Biochemist: A loop phenylalanine, met by two aromatic side chains of a nanobody, marks this site on a CinA C-terminal domain-containing protein from Alphaproteobacteria.

The target is: MPGASAYFLGGAVVYTRDARRVLMDISDEGMKGFRSSSEPYAKLLAEQMRSRFNCDWGLSETGAAGPTGNRYGDAAGHSCMAVAGPAAEVITLETGGNDRLANMQVFAATALKLLLRKLSE

The starting nanobody, numbered sequentially along its chain, is: EVQLVESGGGLVRAGGSLRLSCAASLRTSGFSIQLYGWFRQDPGKEREFVAAILSIDGETSYPDSVKGRFTISKDNARNAVYLQMNNLKPEDTAVYYCAVVVFNAGSGMFLAYWGQGTQVTVSS

Co-folded model of the target and the binder:
């Protein structure tokens, strides 16, 4: 994994509690007041990615790819994405679909387009 | 794991053109390239974004400094990306790095891989 020498981009998609703790260094206490698949959580992930890997930009995505929604009432196809860095933005996407692989591809593309827009500004 | 090999750098006079190429080797079949990009860096400066293209729909992005002069393109079948650089200026002198962003379905992570860089020198 490129660390400081990667310098430009770090990104994560975190689907489990253990991945959150191990990869992103976000404890259960640090999750207090947050829920997954939300804009505040997407922002936290992007900021943690940037900080933990010492990157210029952090990119995150957190959502419900399907085929079912999540326990918070979000439908399948719901996702939040964030960019952190010299510029920041958080958005929410609803694909309306429940095909997990199709949703993951759209989530990835949408997150990358958000990053590219910020890079081009 | 992804290995990237850049080529096409060199010395050119201002106003000239160069075409950079970058080929990606995928060591496993579980990875898919989501984004190809080009960045550049002068000694002692931060790495600068130059161009990107998304694999899925071919959408391109450029900063104002190169827009209209540089064109990124891809060949998904060959896992290759190209940068056509026209009307080159002395300020385009830099080491140019190819980058890809892949998605690893097993880990659920986006990973960025970088090439070794190729020198472009634009003489006045």

How do they fit together?

Structural biologist: Binder F39 and W114 meet that phenylalanine, target F8. CDR2 lies against the target helix bearing L112, K113 and L116, while CDR3 follows the target strand from L9 to V13. All structures and outcomes here are computed from predicted interfaces, not measured.

Biochemist: The first step on the binder is L35Y/M109F/A112V. L35 rests on target L112 and L116, M109 on target L23, and A112 grazes target L9. What happens?

Structural biologist: It is predicted to be strongly deleterious against the reference, meaning the best design so far. No reliable binding mode emerges, so contacts cannot tell us which swap is responsible.

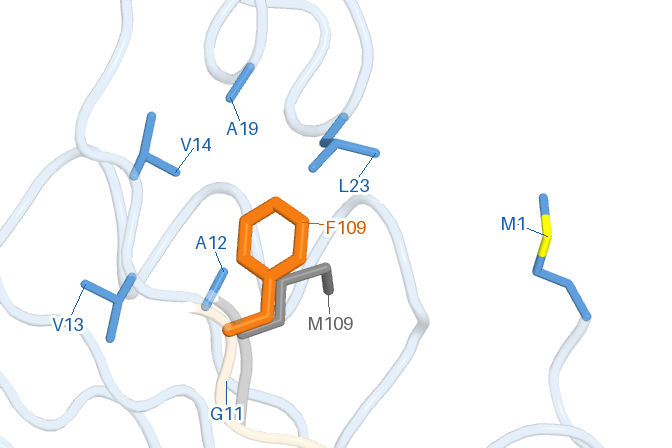
Binder M109F near target A12, V13 and L23, with the old side chain gray, the new one orange and target residues blue. Throughout, dashed lines are the polar contacts of just the one model drawn; a bond that most other predictions lack is treated as absent in the text.

Biochemist: What about A52I/L54E/F103V? A52 touches target L116, L54 spans target L112, K113 and L116, and F103 brushes target V13 and M104.

Structural biologist: The prediction is strongly deleterious, with no convincing placement of the nanobody. A charge beside the helix's leucines may be costly, though L54E is not isolated.

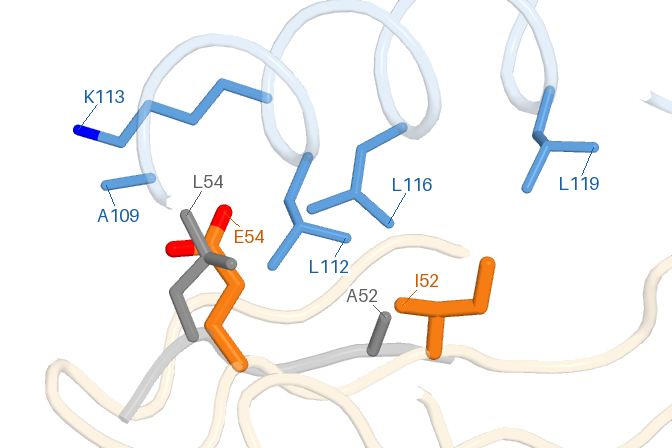
Binder L54E and A52I beside target L112, K113 and L116.

Biochemist: L35W/F103W/G108L alters the leucine on target L112 and L116, the phenylalanine near target V13, and a glycine whose backbone hydrogen-bonds to that valine's.

Structural biologist: That set is predicted to be deleterious. Binder W35 keeps only target L116, and binder W103 settles on V13. Binder L108 loses the backbone bond, and binder F110 loses its own V13 contact. The added bulk may disturb how CDR3 meets the strand.

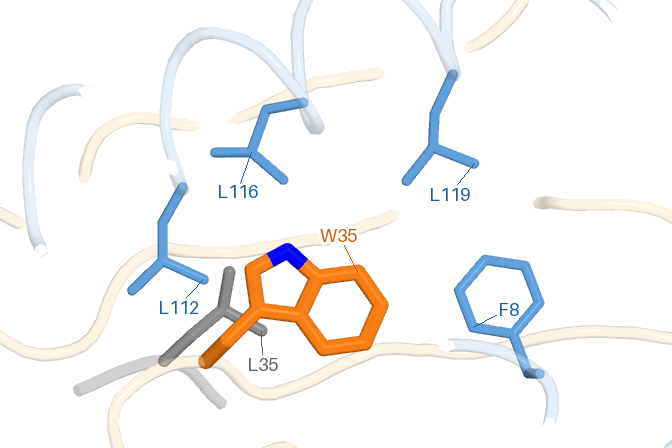
Binder L35W with target F8, L112 and L116.

Biochemist: And L54Y/S61E/F110Y? L54 lies across the helix, S61 touches target L116, and F110 covers target G11, V13 and A108.

Structural biologist: Deleterious, by prediction. Binder Y54 and Y110 hydrogen-bond to the backbones of target K113 and M104, respectively. However, Y110 leaves G11, binder E61 only skims L116, and binder Q34 loses target L112. Perhaps the new bonds do not repay the lost packing.

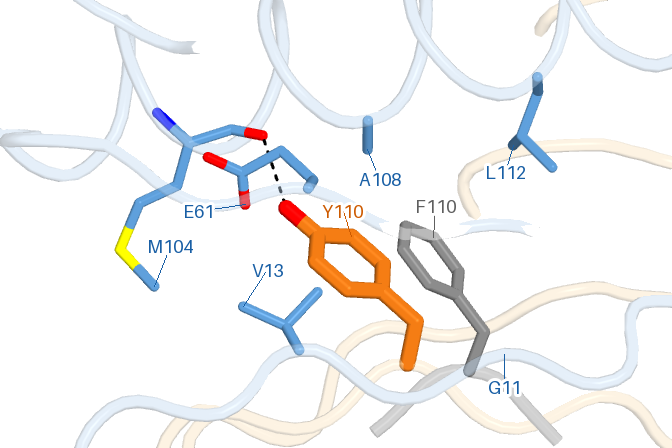
Binder F110Y among target V13, M104 and A108.

Biochemist: How does L54D/G108E/L111M fare? It replaces the helix-spanning leucine, the glycine bonded to target V13, and a leucine with no lasting contact.

Structural biologist: It is predicted to be strongly deleterious, and the complex has no dependable arrangement. Both new carboxylates replace residues beside hydrophobic surface, where shedding water would plausibly be expensive.

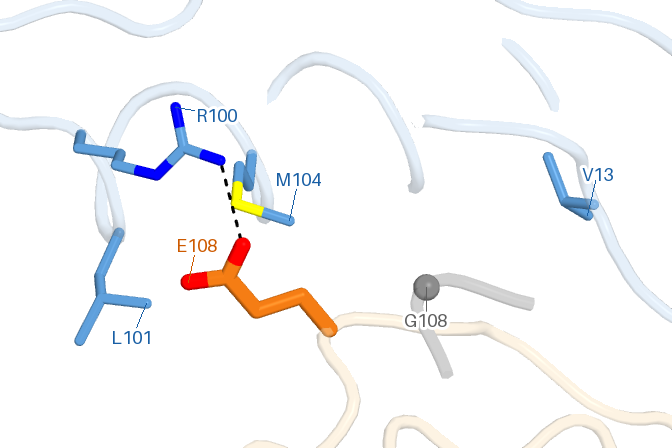
Binder G108E near target V13, R100 and M104.

Biochemist: Does F103V matter alone, given the ring's light touch on target V13 and M104?

Structural biologist: This swap is predicted to be neutral, and the reference stays. The valine makes no persistent contact, suggesting that the ring contributes little here and that the trouble with A52I/L54E/F103V lies mainly in CDR2.

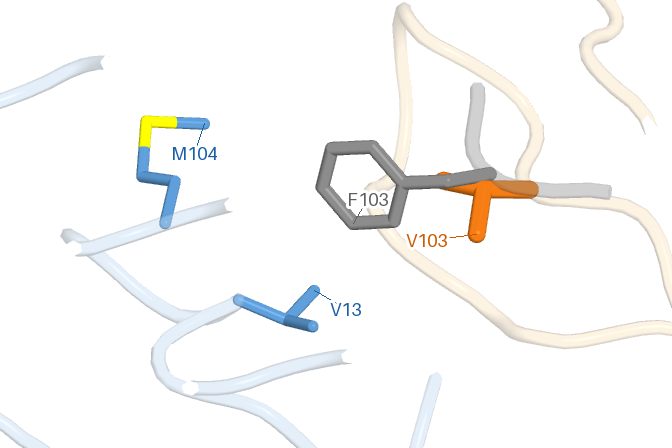
Binder F103V with target V13 and M104.

Biochemist: L35W/D57W/S61W brings in three tryptophans. L35 and S61 share target L116, L35 also meets target L112, and D57 forms a salt bridge with target K113.

Structural biologist: The predicted effect is deleterious. Binder W57 trades the bridge for target A109, W61 lies on K113 and L116, and W35 keeps only L116. Binder L54 also loses target L112, and binder F110 loses target A108. The large rings seem to displace useful contacts.

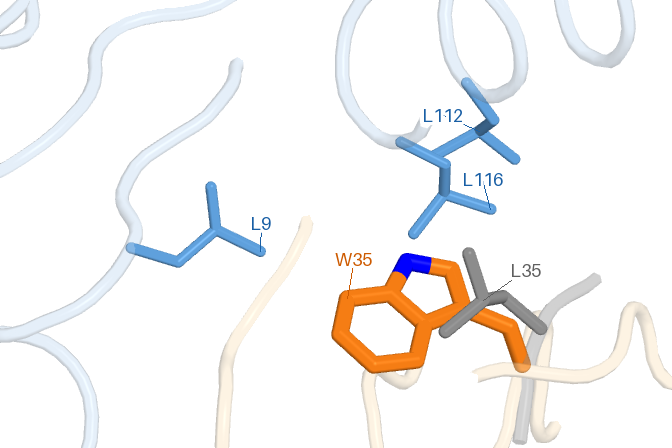
Binder L35W beside target L9, L112 and L116.

Biochemist: Next is G106A/G108R/M109L. G106 has no regular partner, G108 bonds to the backbone of target V13, and M109 touches target L23.

Structural biologist: Together they are predicted to be neutral and are not kept. Binder R108 lies against target V13 and Y15, hydrogen-bonding to the latter, and binder L109 meets target A12. Losing the backbone bond and approaching the positive target R100 may cancel those gains.

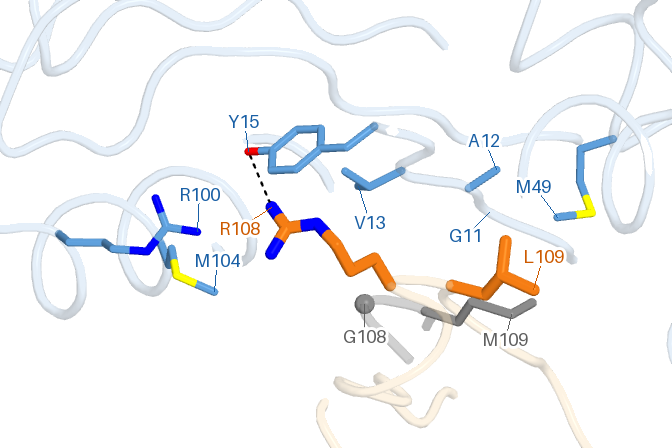
Binder G108R and M109L with target A12, V13, Y15 and R100.

Biochemist: What of L54A/E59W/G108V? L54 covers the helix, E59 makes a salt bridge with target K113, and G108 pairs with target V13.

Structural biologist: Strongly deleterious is the prediction, with no trustworthy structure to inspect. Trimming the leucine and removing a bridging charge could undermine CDR2's hold, and the valine may contribute too.

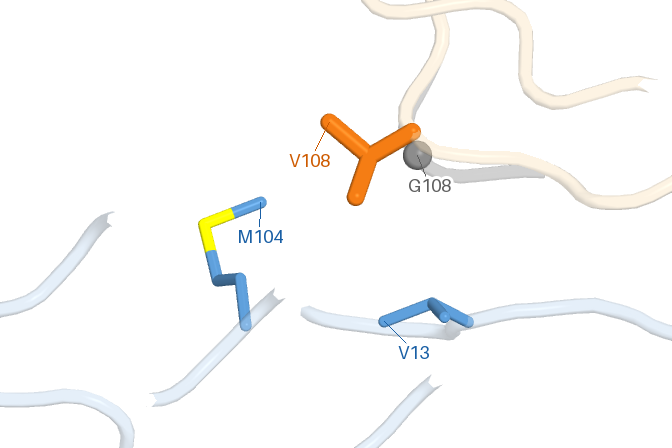
Binder G108V near target V13 and M104.

Biochemist: A112S adds just a hydroxyl to a binder alanine that scarcely reaches target L9. What follows?

Structural biologist: It is predicted to be beneficial and becomes the reference. Binder S112 nestles against target F8 and L9 and hydrogen-bonds to their backbone. The nanobody shifts, taking its L35 off target L112 and its A52 off target L116. Securing the strand's start apparently outweighs those losses.

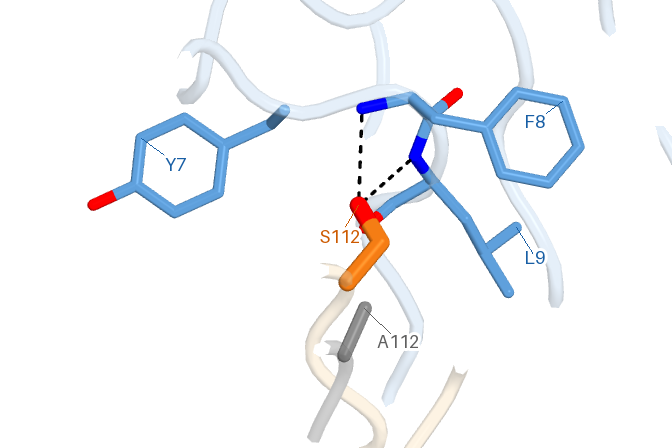
Binder A112S beside target Y7, F8 and L9.

Biochemist: On that background comes E59S/A105L/M109L. E59 pairs with target K113, A105 lacks a stable contact, and M109 now touches target L23 and F53.

Structural biologist: This step comes out neutral in the prediction, so the reference holds. Binder S59 gives up the salt bridge, L105 grazes target M104, and L109 moves to target A12. A shift restores the helix contacts of binder L35 and A52, possibly compensating.

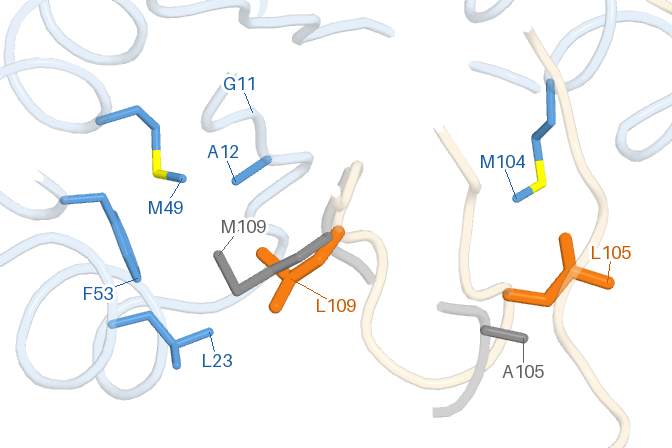
Binder M109L and A105L with target A12, L23, F53 and M104.

Biochemist: And I56F/G108R/L111V? I56 has no consistent partner, G108 bonds to target V13, and L111 now brushes target L9.

Structural biologist: The trio is predicted to be beneficial and is carried forward. In a shifted pose, binder F56 reaches target Q105 and A109, while binder V111 skims target S5. Binder R108 lies along V13 and Y15, this time keeping the backbone bond. Wider coverage of helix and strand may explain it, but no swap earns sole credit.

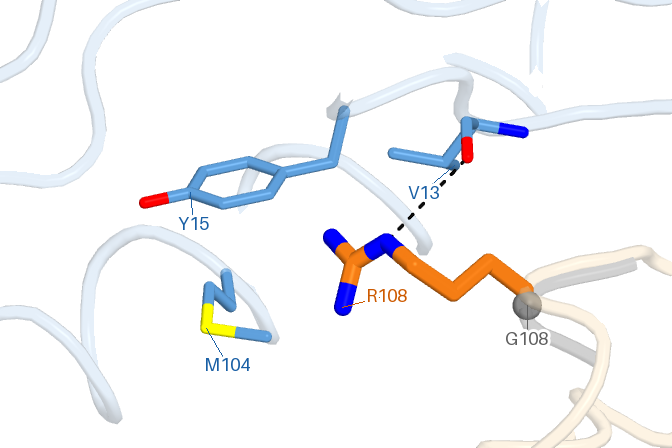
Binder G108R with target V13, Y15 and M104.

Biochemist: Consider F103Y/F110D/S112L. In this reference, F103 rests on target V13. F110 pairs backbones with target G11 and fits among target L59, A108 and L112. S112 only lightly touches target S5 and L9.

Structural biologist: Those swaps are predicted to be strongly deleterious. The nanobody moves: its Y103 disengages, its D110 lies on target Y15, and its L112 merely grazes G11. Backbone bonds to both G11 and V13 disappear. Aspartate probably cannot replace a ring in that hydrophobic recess, though the other swaps may share the blame.

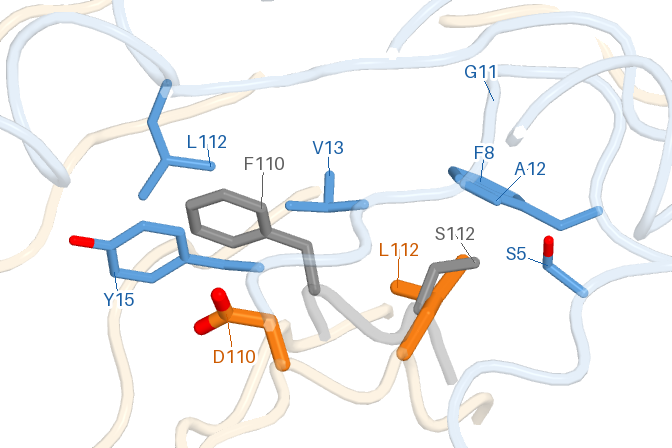
Binder F110D and S112L near target F8, G11, Y15 and L112.

Biochemist: What does T60S/M109L/F110Y do? T60 makes no sustained contact, M109 now meets target M49 and F53, and F110 occupies that recess.

Structural biologist: It is predicted to be beneficial, giving a new reference. Binder Y110 keeps the G11 backbone bond and adds a hydrogen bond to target E61. Binder L109 takes target A12, S60 brushes target L116, and F56 gains target L112 and K113, although binder L35, F49 and A52 leave L116. The tyrosine may help because it retains G11 and finds a carboxylate, unlike in L54Y/S61E/F110Y, but neither step isolates it.

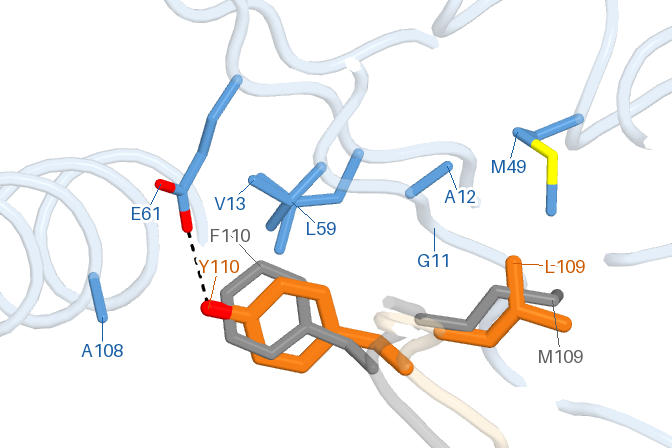
Binder F110Y and M109L among target G11, A12, L59 and E61.

Biochemist: How about Q34Y/F56W/S112M? Q34 touches target L112, F56 covers target A109, L112 and K113, and S112 again bonds to the backbone of target F8 and L9.

Structural biologist: The predicted result is neutral, leaving the reference unchanged. Binder M112 loses the strand, Y34 hardly reaches target L112, and W56 sits on target Q105 and A109. As the pose shifts, binder F31, I33 and L35 gain helix contacts, which may offset the losses.

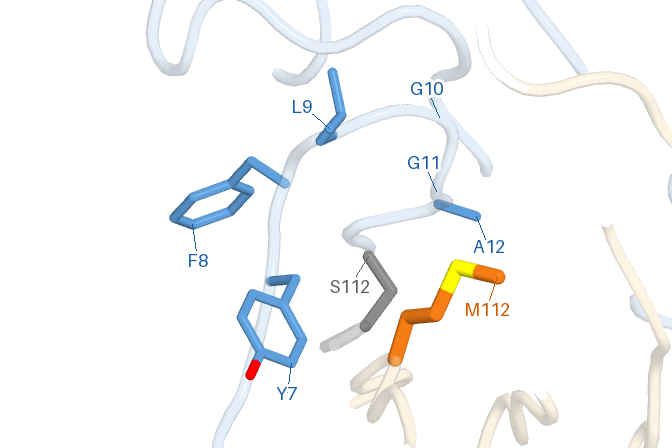
Binder S112M beside target F8, L9 and G10.

Biochemist: Which design is best overall?

Structural biologist: The one carrying I56F/T60S/G108R/M109L/F110Y/L111V/A112S, a combination predicted to be strongly beneficial relative to the start, with a confidently modelled interface.

Its sequence is: EVQLVESGGGLVRAGGSLRLSCAASLRTSGFSIQLYGWFRQDPGKEREFVAAILSFDGESSYPDSVKGRFTISKDNARNAVYLQMNNLKPEDTAVYYCAVVVFNAGSRLYVSYWGQGTQVTVSS

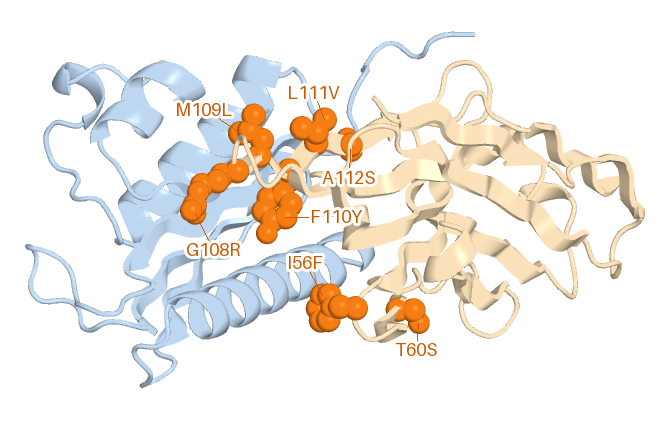
The final complex, with the target pale blue, the binder pale orange and side chains that differ from the start as orange spheres.

Biochemist: So what does this target want from a binder?

Structural biologist: The predictions favor a CDR3 that pairs its backbone with target L9, G11 and V13. Serine at binder 112 is the only individually isolated gain. Binder 110 suits an aromatic ring, with tyrosine able to reach target E61, and arginine fits at binder 108, seemingly best when the backbone bond survives. Binder L35, F39, V101 and W114 give target F8 hydrophobic surroundings.

On the helix, they favor leucine at binder 54, an aromatic at 56, and acids at 57 and 59 for target K113, although the bridge from 59 appears negotiable. They disfavor combinations that replace binder L54, put acids at binder 108 or 110, or place large aromatics at binder 35, with the caution that each of those warnings comes from grouped swaps.